Biochemist: A phenylalanine in a long target loop sits among several of the binder's aromatic rings. The target is pectate trisaccharide-lyase from Thermotoga sp.: SLNDKPVGFASVPTADLPEGTVGGLGGEIVFVRTAEELEKYTTAEGKYVIVVDGTIVFEPKREIKVLSDKTIVGINDAKIVGGGLVIKDAQNVIIRNIHFEGFYMEDDPQGKKYDFDYINAENSHHIWIDHCTFVNGNDGAVDIKKYSNYITVSWCKFVDHDKVSLVGSSDKEDPEQAGQAYKVTYHHNYFKNCIQRMPRIRFGMAHVFNNFYSMGLRTGVSGNVFPIYGVASAMGAKVHVEGNYFMGYGAVMAEAGIAFLPTRIMGPVEGYLTLGEGDAKNKFYYCKEPETRPVEEGKPAFDPHEYYDYTLDPVDDVPKIVVDGAGAGKLVFEDLMSSK

The starting minibinder is: DKLDSLKDYISPEALKKLKEYYEKHKKLLQKFFKKYFGPEGKFAKGEVTDDDEKTPEFKAFNKFVLFLQDDLGLTEEQVFRAIAAAYLQSKAEQ

Co-folded model of the target and the binder:
Amino acid sequence: SLNDKPVGFASVPTADLPEGTVGGLGGEIVFVRTAEELEKYTTAEGKYVIVVDGTIVFEPKREIKVLSDKTIVGINDAKIVGGGLVIKDAQNVIIRNIHFEGFYMEDDPQGKKYDFDYINAENSHHIWIDHCTFVNGNDGAVDIKKYSNYITVSWCKFVDHDKVSLVGSSDKEDPEQAGQAYKVTYHHNYFKNCIQRMPRIRFGMAHVFNNFYSMGLRTGVSGNVFPIYGVASAMGAKVHVEGNYFMGYGAVMAEAGIAFLPTRIMGPVEGYLTLGEGDAKNKFYYCKEPETRPVEEGKPAFDPHEYYDYTLDPVDDVPKIVVDGAGAGKLVFEDLMSSK
Amino acid sequence: DKLDSLKDYISPEALKKLKEYYEKHKKLLQKFFKKYFGPEGKFAKGEVTDDDEKTPEFKAFNKFVLFLQDDLGLTEEQVFRAIAAAYLQSKAEQ
């Protein structure tokens, strides 16, 4: 439904967004079928519900800016091919039910030459990215930079992607300002055959729950194929990881002494990372011992319940729930599809 | 020969091609496995960085996996078994 609400930091009300992230709800509903039409409305002032109808093929290496108060939602197997979206100096944006592909560059397997992201948020807040699929991009799939804040990434599927999601792009950002930003939630996402940064965060707060990590080999690329690590915490970030299901490389690799690193503490100023316990426990198969670093022994790095309500699915149910529900093509917007 | 462990999992033709590929690229693959795999390797220590991706041995490993996937057409399970066998073969030779 267009009236669906995020769970997580994107739901947190602020003075200027008392209902949290609502996007373009209540605004004009427009249907777009080309990159030019999409850009026309993503850059128009005011509330819009922008309905991507089918496949939009971008000119090579194109990124479209998205201004405040937009809902971008896909119907009819909506795809964006060969391009990305940049949310910069904006707020209150919802992106749902869109499949992104075709940004991988054979002459830039590390993403350093072109630096293209499928979704890049800069100096922006209250963003909900939900039920999207991201396949094998150039650099990031969902990057969150320049003190962006109050963001939820939920029910998304990331496939064969190297650098999935970076939060905070520089060790040199101001610790006090950055420490008040970068509040992010990742839940019910399906990370399949991805290499690293699921997510990697500097400075802020990340709540990572009920995601499914299925770490087979990345396919169809000339770059990195072997997964490196899952969730990483750096520069004093506070990360709480609970109810996630991590499936590493399997028994054959484990018998050879090789296992996937599900969580990682990084420098130069170490981050914090805690794991859920009891009913909130994660499950790890064929993984290295998760790295952890509490702020205070016996307590989570931060308590997400202080910010928003949420419930955990039992971790044993997560693979089926996430495989069945994550990614583009799993939502039906009857109010956009019905004739009347 | 640790690669012979694959005889029950892949065809004789695939195993022959794999052995030929391993022998042809042995020097870089051994360097990769020694540097990155095993209890003292950078994967086990959580120390793999963007700079590692640029090394000849890292690229050789990525190309080896691509060969297994595309040229030999192996399933994911078979590819993992081939990687493990190659690592164990490399370890036995060092």

What surrounds that phenylalanine?

Structural biologist: All structures and outcomes here are computed, with each verdict resting on a predicted interface score rather than an experiment. The residue is the target's F226, and it meets binder F37, F43 and F61. Nearby, binder helix 5 covers target L217, Y249 and M253, helix 4 follows the loop from R218 to F226, and helix 3 faces a polar patch around K112.

Biochemist: How does the binder fare with F43W, D50Q, F58I and R81L?

Structural biologist: It is far inferior by the score, so the start remains the running best. There, loop residue F43 rests against target F226 and I228, D50 forms a salt bridge with K112, F58 grazes N224 and R81 lies against V252. The candidate cannot be placed reliably, so contacts offer no explanation.

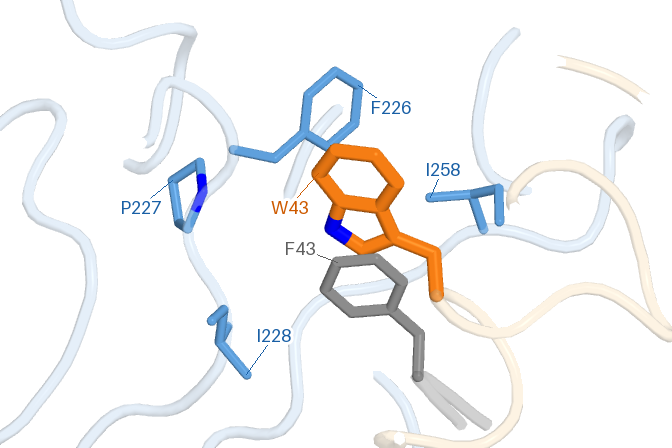
F43W near target F226, P227, I228 and I258, with the old side chain gray, the new one orange and target residues blue. These views use one predicted model apiece and draw its polar contacts as dashes; only those that persist from model to model count as bonds in the text.

Biochemist: What about F43W with D50N, E53K and E76L?

Structural biologist: Predicted binding is much weaker, again with no dependable pose. In the start, E53 in helix 3 hydrogen-bonds to target Q196 and N224, and E76 in helix 5 to the L217 backbone. Both candidates enlarge F43 and neutralize D50, but neither isolates a cause.

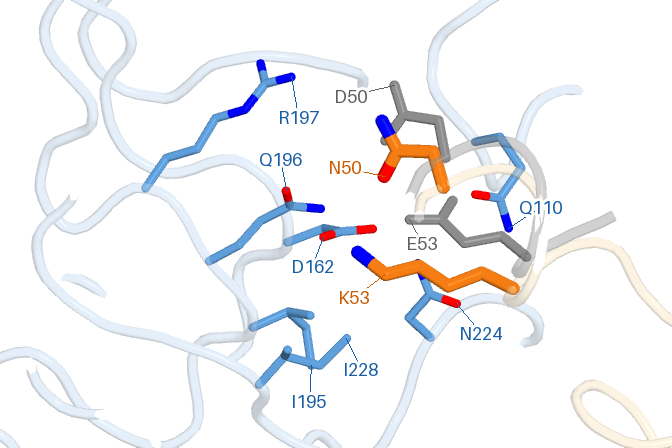
E53K and D50N near target Q110, D162, Q196, R197 and N224.

Biochemist: And G46R, K54Y, N62E and F80Y?

Structural biologist: That candidate scores as far inferior, despite new contacts. R46 forms a salt bridge with target E291, Y54 reaches Q110, E62 bonds to the G223 and N224 backbone, and Y80 adds a hydrogen bond to the L217 backbone. Meanwhile, binder F37 loses M253 and F43 loses I228. Those nonpolar contacts may matter more than the gains.

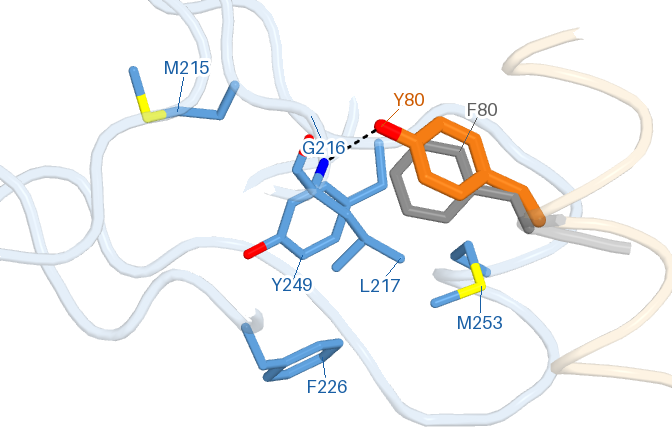
F80Y among target M215, G216, L217, F226, Y249 and M253.

Biochemist: What do E53D and Q69R do?

Structural biologist: The score is essentially unchanged, and the start stays. The shorter D53 gives up target Q196 but gains Q110 and a salt bridge with K112, while remaining near the like-charged D162. In helix 4, R69 reproduces glutamine's contacts with the R218 backbone and T219.

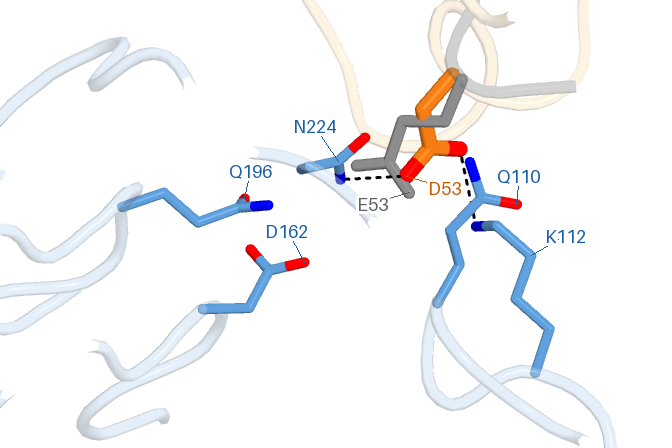
D53, from E53D, beside target Q110, K112, D162, Q196 and N224.

Biochemist: Suppose Q69R comes with R81H instead.

Structural biologist: Then the binder is predicted to bind more weakly. R69 keeps the same partners and H81 still touches target V252, so the contacts don't explain it. Since Q69R is tolerated alongside E53D, suspicion falls on R81H, though E53D could be masking a cost.

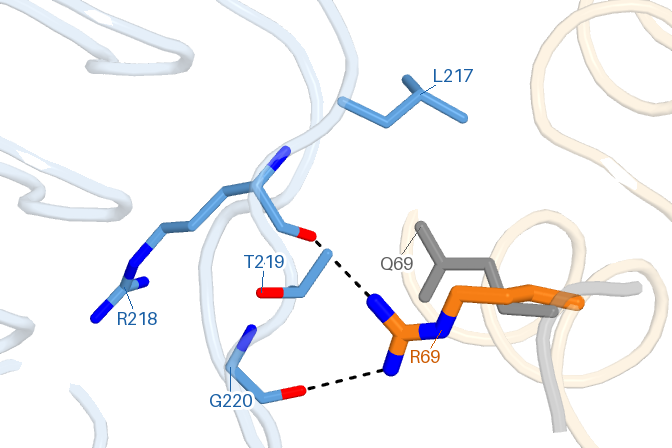
Q69R beside target L217, R218, T219 and G220.

Biochemist: How about D50Q and K54D, both in helix 3?

Structural biologist: This pair is superior by the score and becomes the running best. Q50 trades its salt bridge with target K112 for a backbone hydrogen bond. K54 had no steady partner, whereas D54 takes over that salt bridge, and binder E53 gains a backbone bond to Q110. Replacing a positive charge with a negative one near the target's lysine plausibly helps.

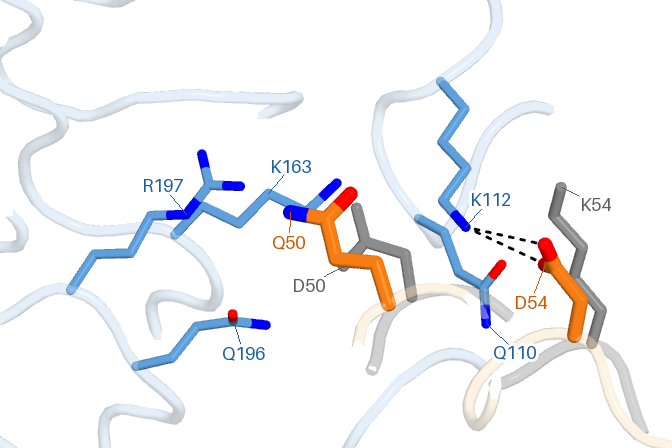
D50Q and K54D near target Q110, K112, K163, Q196 and R197.

Biochemist: On that background, what of G46K, E76Q, R81E and Y87L?

Structural biologist: Much weaker binding is predicted, and they are dropped. In the running best, G46 makes a backbone hydrogen bond to target R264, while E76, R81 and Y87 line helix 5 against L217, V252 and A256. Without a trustworthy pose, I cannot say which contact suffers.

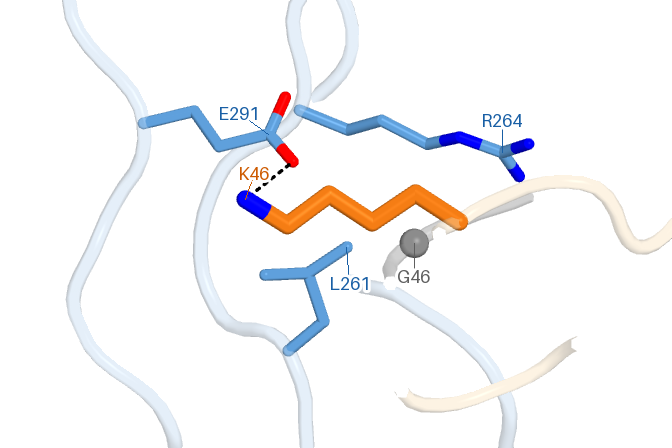
G46K near target L261, R264 and E291.

Biochemist: And E53M with E77G?

Structural biologist: The candidate is predicted to bind more tightly and takes over as the running best. M53 gives up glutamate's hydrogen bonds to target Q110, Q196 and N224, but still lies against N224 and removes a negative charge near D162. Position 77, in helix 5, has no steady contact either way. Binder L66 now touches V225 and E76 touches G216, so a subtle repositioning may contribute. Neither mutation can claim the gain alone.

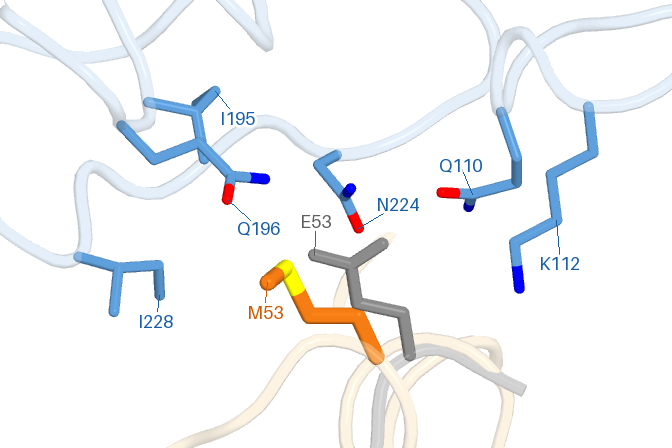
E53M near target Q110, K112, I195, Q196, N224 and I228.

Biochemist: What happens with N62Q, V65I, Q69F and F80I?

Structural biologist: By the score they are far inferior, so the running best stands. In helix 4, Q62 keeps its hydrogen bonds but loses close contact with target G223, I65 still meets V225, and F69 cannot make glutamine's bond to the R218 backbone. I80 picks up V252 but loses G216 and Y249, suggesting that a branched side chain covers less of this patch than a ring.

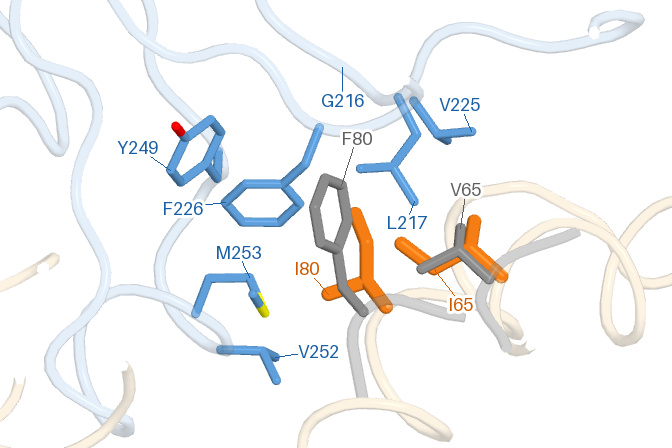
F80I and V65I near target G216, L217, V225, F226, Y249, V252 and M253.

Biochemist: Take K45L, N62D, F80G and A84D.

Structural biologist: These also give much weaker predicted binding, and no convincing pose. K45 only brushed target E291, but N62D removes a hydrogen-bond donor facing the N224 loop, F80G deletes a well-surrounded ring, and A84D puts charge where alanine skimmed V252, M253 and A256. Any of those three could be costly.

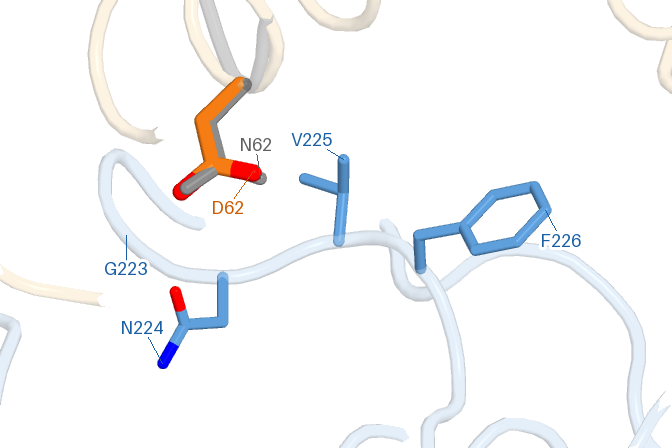
N62D, laid onto the earlier design's pose, beside target G223, N224, V225 and F226.

Biochemist: What about D54M and N62H?

Structural biologist: The result is far inferior by the score. M54 touches target Q110 and loses the K112 salt bridge, although binder D51 picks one up. H62 bonds to the G223 backbone in place of asparagine's bonds to N224 and V225. Either loss could be responsible, and neither mutation is kept.

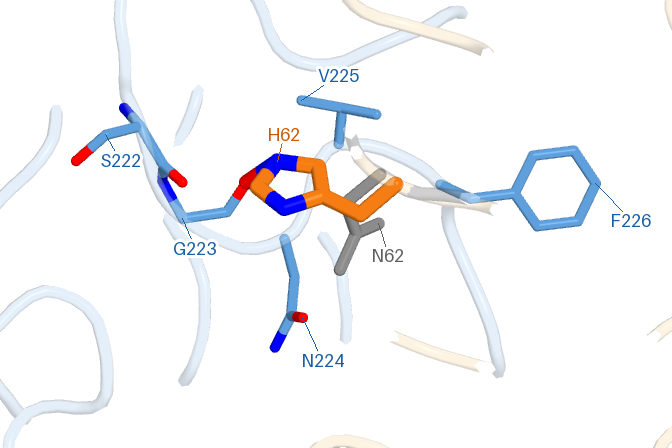
N62H against target S222, G223, N224, V225 and F226.

Biochemist: And E47L with I83L?

Structural biologist: Predicted binding is far weaker. Loop position 47 only grazes target R264 before and after. In helix 5, I83 sat snugly against M253, whereas L83 just skims it and F226, and binder N62 loosens against G223 and N224. I infer that side-chain shape matters at 83, though the lost charge at 47 could contribute.

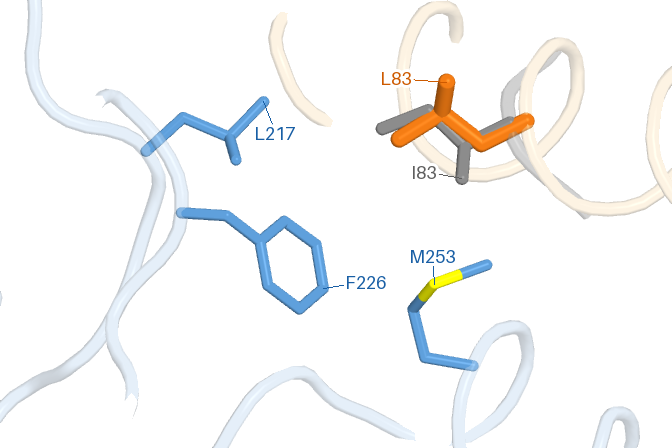
I83L beside target L217, F226 and M253.

Biochemist: How do V48Y, Q50D, M53E and F80W fare?

Structural biologist: Together they are superior by the score, giving a new running best. Y48 keeps valine's contacts with target I228 and R264 and takes over the Q196 hydrogen bond from Q50. W80 retains phenylalanine's partners and extends to F226, as suits a broader ring. The restored D50 forms a salt bridge with R197, and the restored E53 with K112 and K163, despite nearby D162. So methionine is not essential at 53, and these acids may depend on their surroundings. Binder N62 loses V225 but bonds to the G223 backbone. The credit belongs to the whole set.

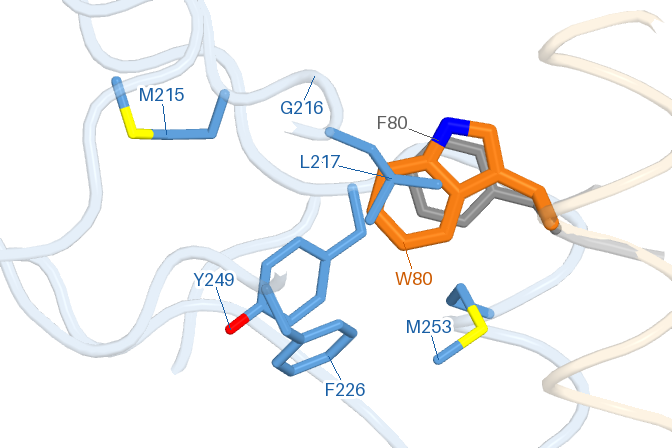
F80W amid target M215, G216, L217, F226, Y249 and M253.

Biochemist: From there, what do F37Y and L66H give?

Structural biologist: The pair is predicted to bind much more weakly and is discarded. Loop residue Y37 keeps target F226, M253 and I258, but brings a hydroxyl to nonpolar surroundings. L66 lay against G220 and V221, while H66 shifts to bond with the backbone from V221 to G223. Binder A44, N62 and Q69 lose contacts with K288, G223 and T219, respectively. Added polarity at either position may unsettle the fit.

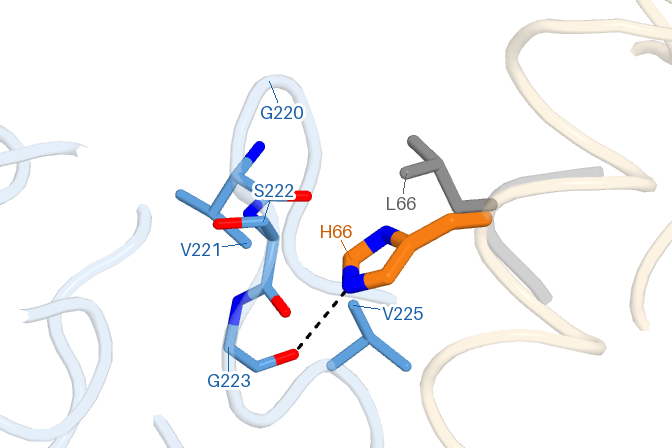
L66H beside target G220, V221, S222, G223 and V225.

Biochemist: And F43I, E47A, D54N and Y87F?

Structural biologist: They leave the score far inferior. I43 still meets target F226 and I228, and position 47 stays marginal. The neutral N54 loses the K112 salt bridge, while F87 and neighboring L88 both lose A256. This fits a useful charge at 54, though the helix 5 losses may matter too.

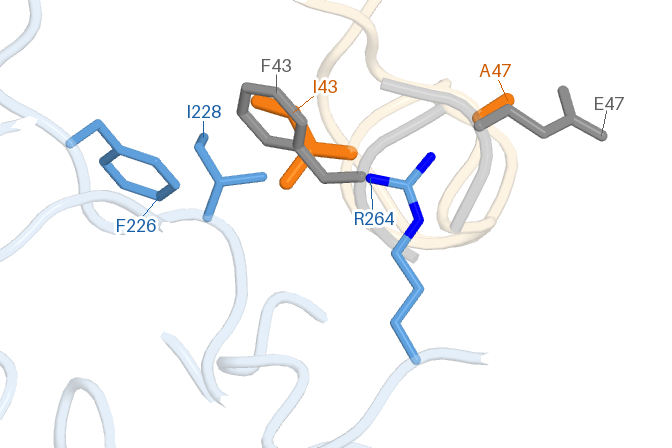
F43I and E47A near target F226, I228 and R264.

Biochemist: Which design is best overall?

Structural biologist: The one carrying V48Y, K54D, E77G and F80W relative to the start, with D50 and E53 restored. It is predicted to bind far more tightly than the start, through a confidently modelled interface. Its sequence is: DKLDSLKDYISPEALKKLKEYYEKHKKLLQKFFKKYFGPEGKFAKGEYTDDDEDTPEFKAFNKFVLFLQDDLGLTEGQVWRAIAAAYLQSKAEQ

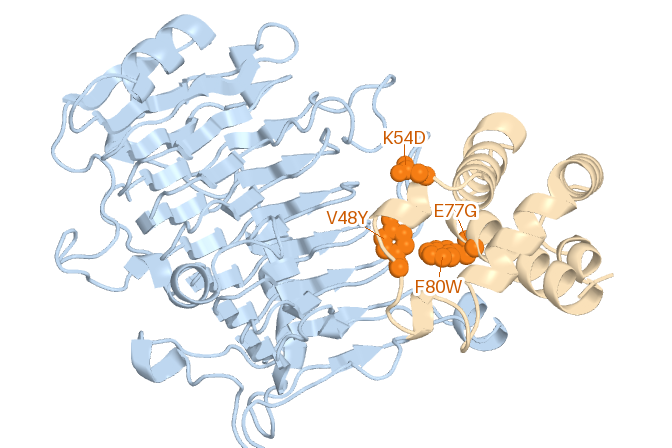
The final complex, with the target pale blue, the binder pale orange and side chains that differ from the start as orange spheres.

Biochemist: So what does this target want from a binder?

Structural biologist: The predictions favor a nonpolar cover over target F226, L217 and M253: phenylalanines at binder positions 37, 43 and 61, a broad ring such as tryptophan at 80, and isoleucine at 83. At the edges, Y48 spans I228 and Q196, and Y87 meets A256 and I258. Along the target's loop, they favor asparagine at 62, nonpolar V65 and L66, and side chains at 69 and 76 that can hydrogen-bond to its backbone. Facing K112, K163 and R197, they favor acids, most consistently aspartate at 54, with more freedom at 50 and 53.

They argue against shrinking the ring at 80, replacing F43, N62 or R81, neutralizing D54, or trading nonpolar contact for extra polar bonds. Since every mutation comes with others, these are patterns across candidates rather than isolated effects.